# Reshaping a minibinder against the flagellar chaperone FliS

A glycine in the middle of a helix leaves an open patch on the surface of FliS, the flagellar secretion chaperone of Gammaproteobacteria. Hydrophobic side chains lie beside it, and charged ones line the edges of the site.

The target sequence: MSTSVIVNTHTETTTHHNPETITPYQVITLLLDGALERIDQAINHLSDGDIDEAAILVQKAVGIVGGLRESLNLSEGGEIADNLDALYEYIMSRLESISDDEPLIILAEVKNLLQEVYNGWDGISTSIK

The starting 63-residue minibinder: VPPLTPRERRTDRFADLFYEARRRRLSPEEFRRRAEEILADGDDPAEVEAWRRFIAAYLERRR

In silico complex, binder last:
Amino acid sequence: MSTSVIVNTHTETTTHHNPETITPYQVITLLLDGALERIDQAINHLSDGDIDEAAILVQKAVGIVGGLRESLNLSEGGEIADNLDALYEYIMSRLESISDDEPLIILAEVKNLLQEVYNGWDGISTSIK
Amino acid sequence: VPPLTPRERRTDRFADLFYEARRRRLSPEEFRRRAEEILADGDDPAEVEAWRRFIAAYLERRR
Repeated sequence: MSTSVIVNTHTETTTHHNPETITPYQVITLLLDGALERIDQAINHLSDGDIDEAAILVQKAVGIVGGLRESLNLSEGGEIADNLDALYEYIMSRLESISDDEPLIILAEVKNLLQEVYNGWDGISTSIK
Repeated sequence: VPPLTPRERRTDRFADLFYEARRRRLSPEEFRRRAEEILADGDDPAEVEAWRRFIAAYLERRR
């Protein structure tokens, strides 16, 4: 960290701060990763019988997806933003009713949906090809 | 289970804040205040600034 940090900081005047360029985008990626991780952990806890811990993780996932949903620019985002808005709402509704249904099936479904969003988001940032 | 990194802890606290905002209405001022409390422990100024910009846009849309 010490010496290489200095070099990285110098270079980063354009990347991490440039990375101010990554501000809303990078947070979105952090939130997507965070939701997926909590869903994976909830699946593991359910498999171990830790129902209370899984419920906490599901609640956190609902919060994260809610933040993602509210971050959408529906007035300027067009059809893609509208589709994501509906998808995030669906995901939250599924998670909020998890105790009324098959929890592992719901978590697997939500994981797949969020993974697709993540993959599409990552493809935009790196390369469409 | 390893302890949460500062980034993971920050994300975790925002998850709780977003969840609470979904359950009950938080005024934009209360949400901003609590978001700034989470960011006060920031160990990465660039990431903290990214969060601030995200929160500002988030609140602009929540009006």

All structures and binding outcomes here are computed predictions, and none has been measured.

That glycine is FliS Gly63, covered by Phe18 and Tyr19 of the binder's first helix. The binder's third helix runs from FliS Thr23 past Val27 and Leu31 to Ser71. Each variant is made from, and compared with, the best design so far, called the incumbent. Changed residues always belong to the binder, and their contact partners to the target.

## Glu8Gln + Tyr19Glu + Arg22Tyr + Arg61Phe

Predicted binding is essentially unchanged, so the starting design stays. Position 19 lets go of FliS Val62, but Tyr22 picks it up and replaces the salt bridge to Glu96 with a hydrogen bond. Phe61 keeps arginine's packing without its hydrogen bonds. Gains and losses may cancel.

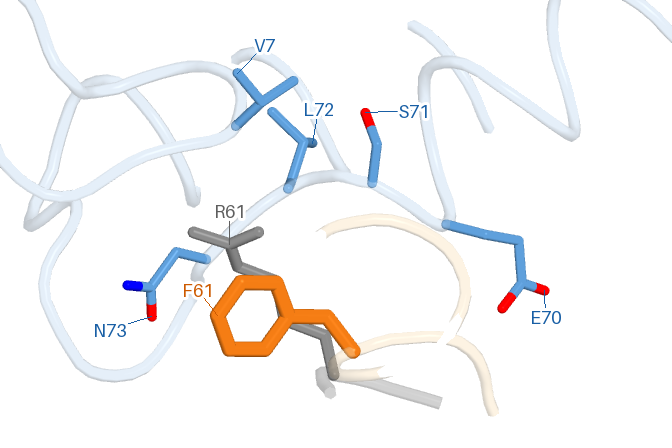
Arg61Phe beside FliS Ser71, Leu72 and Asn73, with the old side chain gray, the new one orange and target residues blue. Only one of the repeated predictions is pictured each time, with dashes for its possible hydrogen bonds; the discussion ignores those that don't recur across predictions.

## Phe54Glu + Tyr58Asn + Arg61Asn

These changes are predicted to destabilize the complex greatly. All three new side chains form hydrogen bonds, but position 54 loses FliS Leu31 and the binder shifts. Polar contacts probably cannot repay the loss of aromatic packing.

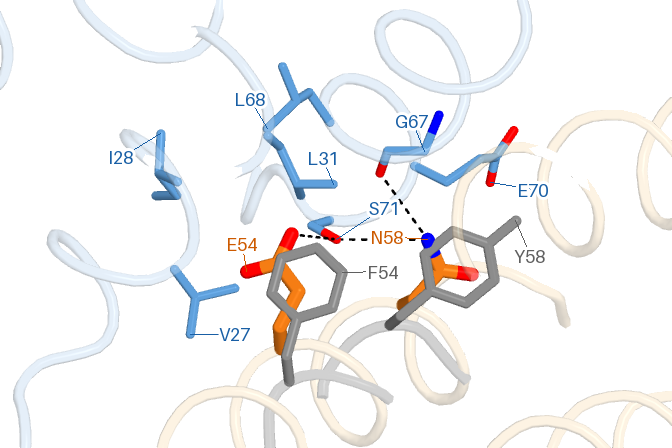
Phe54Glu + Tyr58Asn near FliS Val27, Leu31, Gly67 and Ser71.

## Asp12Glu + Ala50Leu + Arg61Lys

Predicted binding is sharply reduced. Glu12 keeps aspartate's charge yet loses the salt bridges to FliS Arg38 and Lys60, suggesting that length matters here. Lys61 also gives up its backbone hydrogen bonds, while Leu50 adds contact with FliS Ile22.

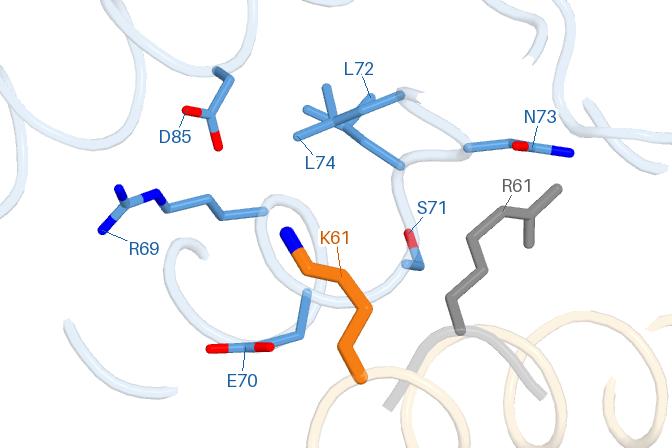
Arg61Lys beside FliS Glu70, Ser71 and Leu72.

## Arg7Tyr + Tyr19Asp + Arg22Leu

The complex is predicted to be much less stable. Asp19 no longer covers FliS Val62 and Gly63, and Leu22 moves onto them, leaving Met92 and Glu96. The binder shifts and its Asp12 loses FliS Lys60, so two broken salt bridges may contribute.

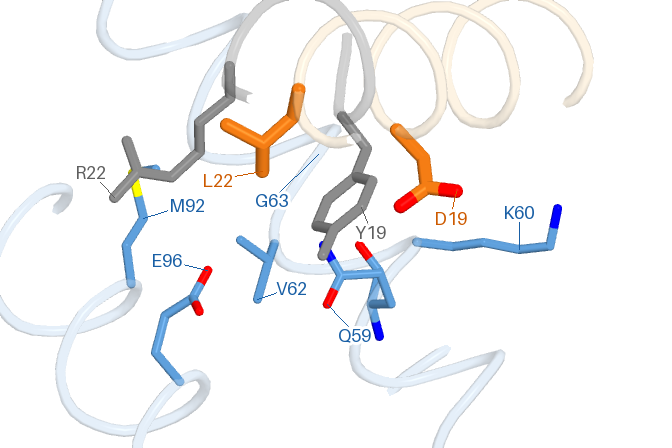
Tyr19Asp + Arg22Leu near FliS Lys60, Val62, Met92 and Glu96.

## Ala15Asp + Ala50Trp + Arg61Gln

Predicted binding falls steeply. The binder cannot be placed reliably, so its new contacts are unknown. In the incumbent, Ala15 nestles against FliS Lys60 and Ile64, where a larger, charged group plausibly does not fit.

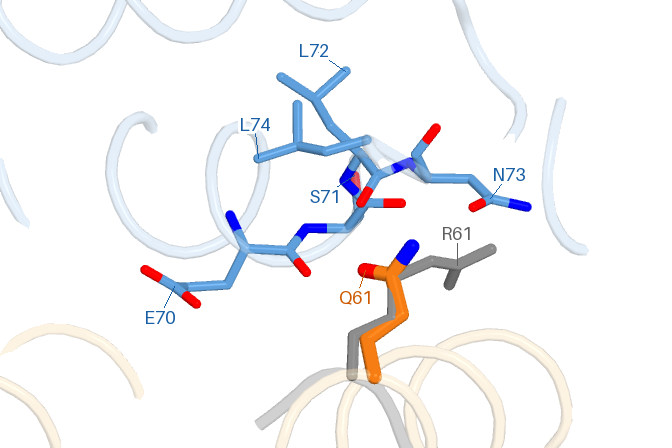
Arg61Gln laid onto the incumbent's pose, near FliS Ser71, Leu72 and Asn73.

## Glu47Ile + Arg53Tyr + Arg61Thr

This variant leaves predicted binding about level and is not kept. Position 53 trades FliS Thr23 for Pro24. Thr61 exchanges arginine's contacts along Ser71 to Asn73 for a hydrogen bond to the Glu70 backbone, suggesting that they are replaceable.

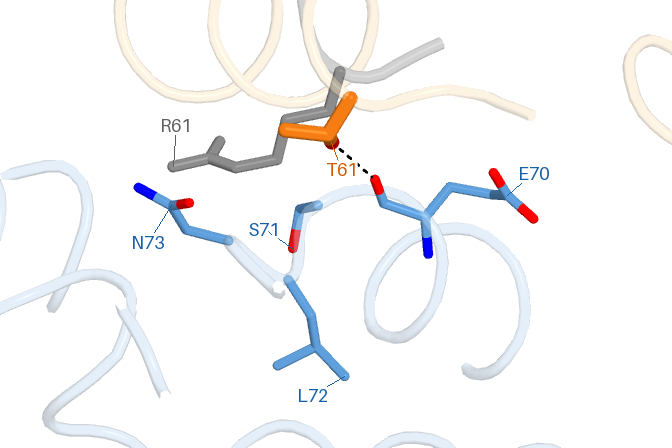
Arg61Thr alongside FliS Glu70 through Asn73.

## Arg7Tyr + Asp16Glu + Ala46Gly + Ala50Ile

A large destabilization is predicted, and the contacts do not explain it. Tyr7 still meets FliS Leu30, Glu16 keeps the salt bridge to Lys60, and position 50 moves from Thr23 to Ile22 and Val27. Glycine at 46 might weaken the binder's third helix.

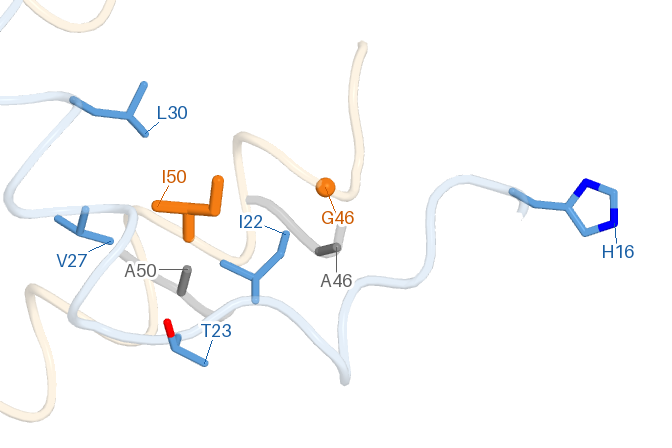
Ala46Gly + Ala50Ile near FliS Ile22, Thr23 and Val27.

## Asp16Asn + Phe54Tyr + Tyr58His

Predicted binding hardly moves, and the incumbent stands. Tyr54 preserves phenylalanine's packing, reaches FliS Ile28 and hydrogen bonds to Ser71, which also bonds with His58. Asn16 forfeits the salt bridge to Lys60, possibly offsetting these additions.

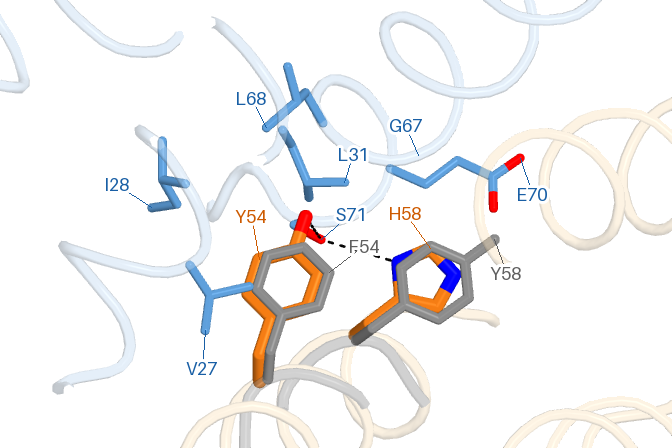
Phe54Tyr + Tyr58His among FliS Ile28, Gly67, Glu70 and Ser71.

## Arg7Asp + Thr11Gln + Arg61His

With predicted binding about the same, these changes are set aside. Asp7 loses FliS Leu30, but Gln11, one turn along the helix, takes over that contact and hydrogen bonds to Arg38. His61 retains most of arginine's contacts.

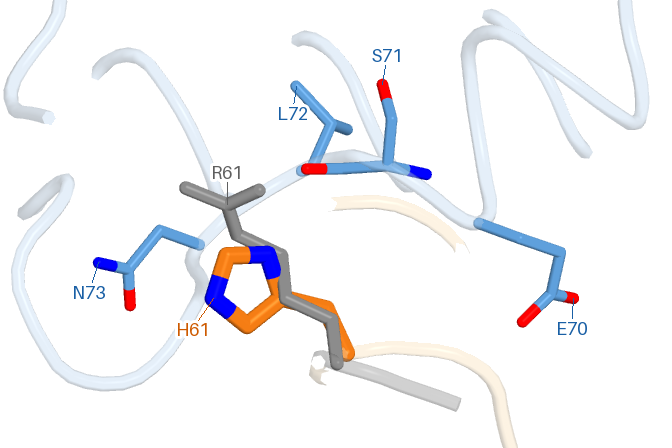
Arg61His next to FliS Ser71, Leu72 and Asn73.

## Asp12Arg + Arg22Trp + Glu47Asp

This combination is predicted to destabilize the complex severely. Arg12 brings positive charge toward FliS Arg38 and Lys60, which probably repel it, and both salt bridges vanish. Trp22 loses Met92 and Glu96, and the binder shifts.

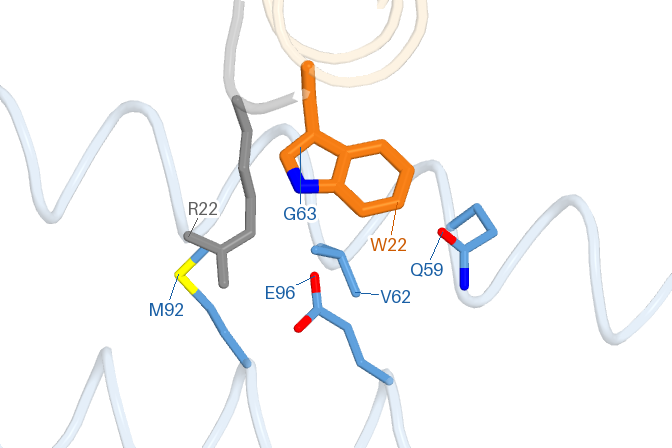
Arg22Trp near FliS Val62, Gly63, Met92 and Glu96.

## Thr11Val + Arg22Asn + Phe54Tyr

Predicted binding is improved, and this variant becomes the incumbent. Tyr54 keeps its ring against FliS Val27 and Leu31, adds Ile28, and hydrogen bonds to Ser71 and the Gly67 backbone. Val11, like threonine, only grazes the target, while Asn22 gives up both the Glu96 salt bridge and a close approach to positive Arg69.

Tyrosine appears to suit a hydrophobic patch with a polar edge. However, it brings no net gain alongside Asp16Asn + Tyr58His, so the credit belongs to the whole set.

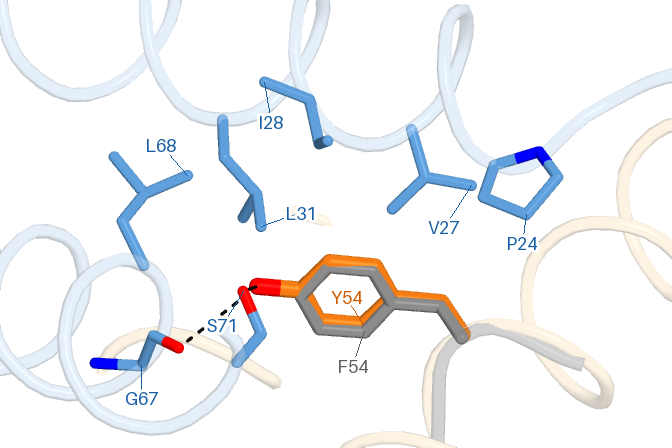
Phe54Tyr among FliS Val27, Ile28, Leu31, Gly67 and Ser71.

## Arg7Val + Phe18Ala + Ala46Ser + Arg61Ile

Against the new incumbent, predicted binding is reduced. Phe18 spans FliS Leu31, Gly63 and Gly67, whereas alanine reaches only Gly63. Glycines have no side chain, so the binder probably has to supply the bulk. Ile61 also loses arginine's hydrogen bonds.

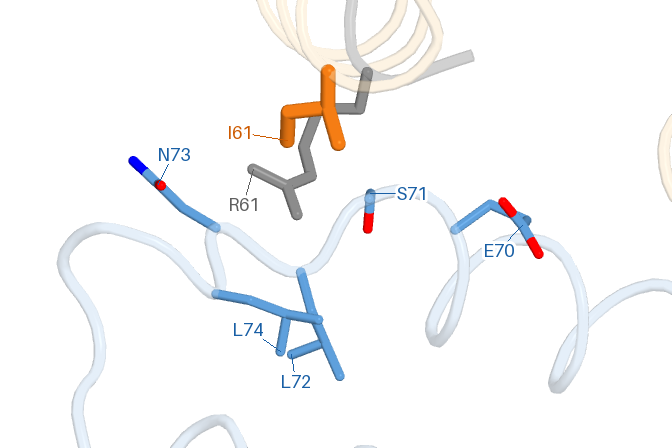
Arg61Ile beside FliS Ser71, Leu72 and Asn73.

## Glu8Leu + Phe18Leu + Asn22Ser + Ala50Arg

The prediction is a less stable complex. Leu18 covers both glycines but misses FliS Leu31, and position 50 moves from Ile22 to Pro24 and Gln26. The binder shifts, its Trp51 losing Leu31 and its Tyr54 losing the hydrogen bond to Ser71.

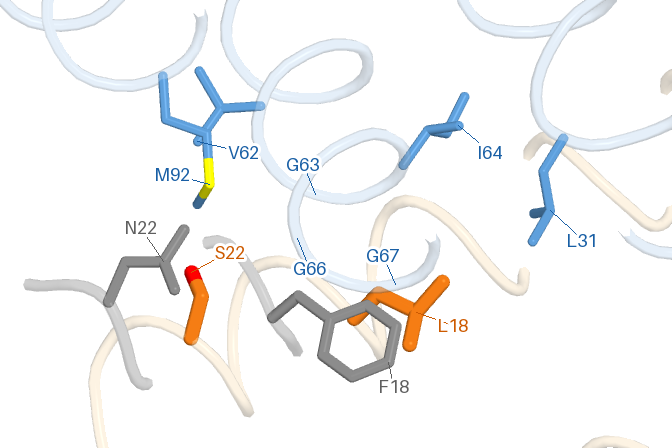
Phe18Leu + Asn22Ser near FliS Leu31, Gly63 and Gly67.

## Tyr19Ser + Trp51Leu + Arg62Tyr

These changes weaken predicted binding. Ser19 loses tyrosine's packing on FliS Gln59, Val62 and Gly63, and Leu51 only brushes Val27, where tryptophan also covers Leu31. Position 62 remains marginal, so the two missing aromatic side chains are the likelier cause.

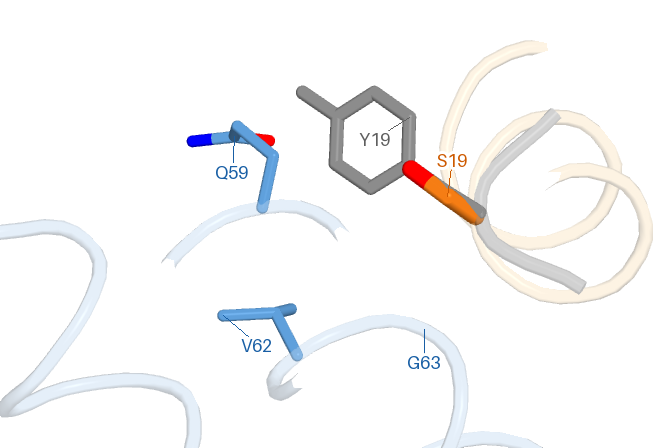
Tyr19Ser opposite FliS Gln59, Val62 and Gly63.

## Ala15Glu + Ala46Tyr + Glu47Ile + Arg53Met

Predicted binding is greatly reduced, and no trustworthy arrangement emerges. Of the four original residues, only Ala15 sits firmly against the target, which points to crowding or buried charge beside FliS Lys60 and Ile64.

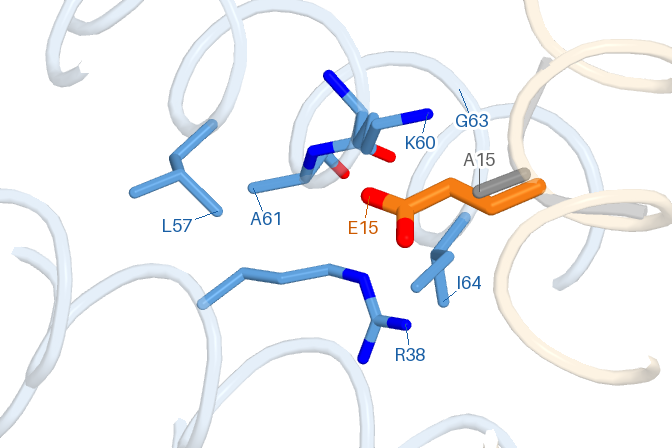
Ala15Glu laid onto the incumbent's pose, near FliS Lys60 and Ile64.

## Asp16Gln + Tyr19His + Arg53Leu + Tyr58His

Together these are predicted to destabilize the complex. Gln16 drops the salt bridge to FliS Lys60. Both histidines gain hydrogen bonds, but His19 uncovers Val62 and Gly63, and His58 leaves Gly67. The lost coverage may outweigh the polar gains.

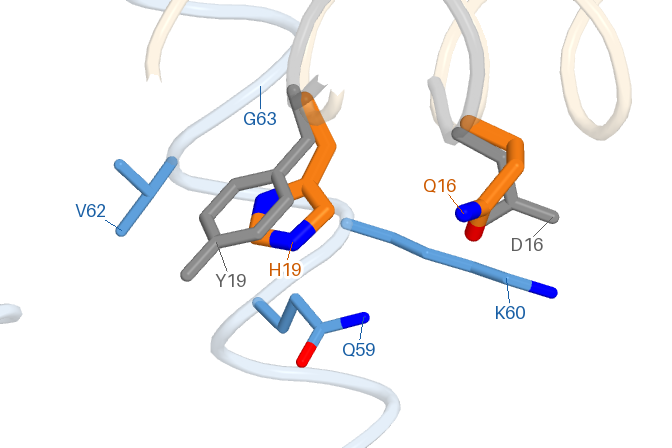
Asp16Gln + Tyr19His facing FliS Gln59, Lys60, Val62 and Gly63.

## Asp16Thr + Asn22Arg + Leu26Tyr + Glu60Ala

This set is predicted to stabilize the complex, and all four changes pass into the new incumbent. The restored Arg22 lies against FliS Met92 and pairs with Glu96, while Thr16 gives up the Lys60 salt bridge. The binder's last two arginines also gain contacts with FliS Glu70.

Binder positions 26 and 60 have no lasting target contact before or after, so any effect of theirs is probably indirect. Arg22 is a plausible contributor, though it is not tested alone.

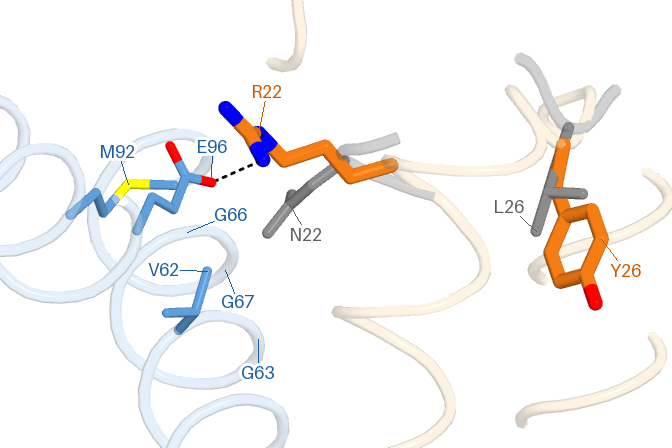
Asn22Arg + Leu26Tyr, shown with FliS Val62, Met92 and Glu96.

## Ala15Val + Thr16Val + Arg22Glu

Predicted binding drops drastically, leaving the binder's placement uncertain. Even uncharged valine may be too large at position 15, and Glu22 would replace a salt bridge with an acid near FliS Glu96. Either could be responsible.

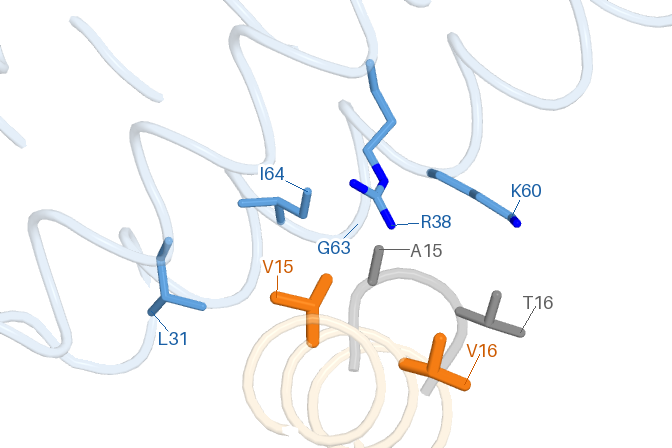
Ala15Val + Thr16Val near FliS Lys60, Gly63 and Ile64.

## Asp12Phe + Phe18Gln + Arg63Val

A far less stable complex is predicted, with no dependable structure to inspect. Phe12 cannot form salt bridges with FliS Arg38 and Lys60, and Gln18 removes the ring over the glycines. Both seem costlier than replacing binder Arg63, whose hydrogen bond to FliS Glu70 uses its backbone.

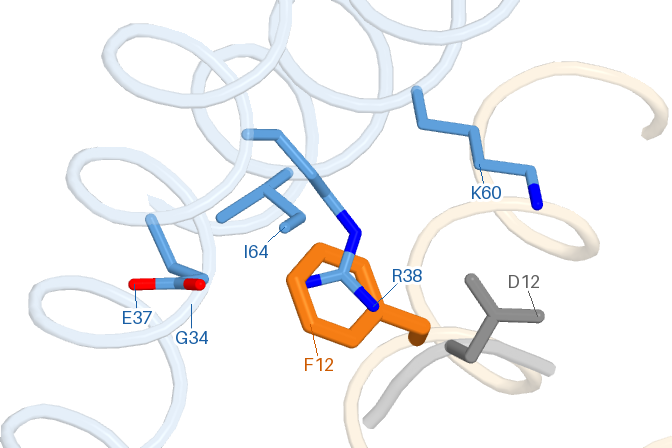
Asp12Phe laid onto the incumbent's pose, near FliS Arg38 and Lys60.

## Thr11Val + Asp16Thr + Leu26Tyr + Phe54Tyr + Glu60Ala

The best design is the incumbent produced by Asp16Thr + Asn22Arg + Leu26Tyr + Glu60Ala. It carries five net changes, since position 22 returns to arginine. Its interface is confidently modelled, and predicted binding is greatly improved over the start.

Its sequence: VPPLTPRERRVDRFATLFYEARRRRYSPEEFRRRAEEILADGDDPAEVEAWRRYIAAYLARRR

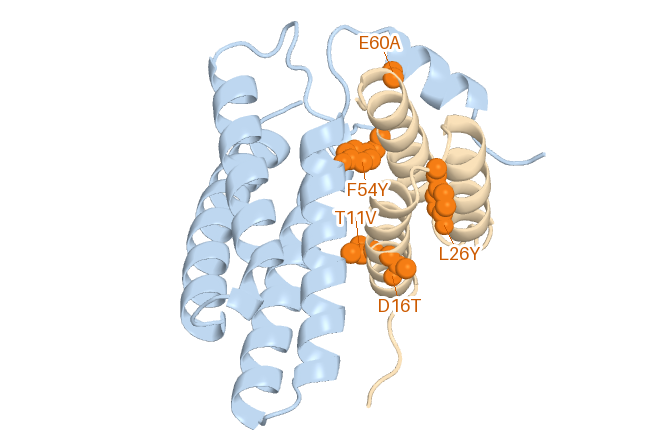
The final complex, with FliS pale blue, the binder pale orange and side chains that differ from the start as orange spheres.

## What FliS wants from a binder

Because changes come in groups, preferences at single positions are inferences. On the binder's first helix, the predictions favor a short acid, Asp12, between FliS Arg38 and Lys60, a small Ala15 against Ile64, and an aromatic Phe18 across Leu31, Gly63 and Gly67. Every variant altering one of these three has reduced predicted binding.

Binder Tyr19 covers FliS Val62, and Arg22 suits Met92 and Glu96, although both can be replaced in some combinations. On the third helix, the predictions favor large rings: Trp51 and Tyr54 over FliS Val27 and Leu31, and Tyr58 over Gly67 and Glu70. Binder position 61 accepts several side chains, and the salt bridge from position 16 appears dispensable.

The predictions argue against enlarging binder position 15, lengthening or removing the acid at 12, and trading the central aromatic side chains for smaller or charged ones, even when the trade adds hydrogen bonds.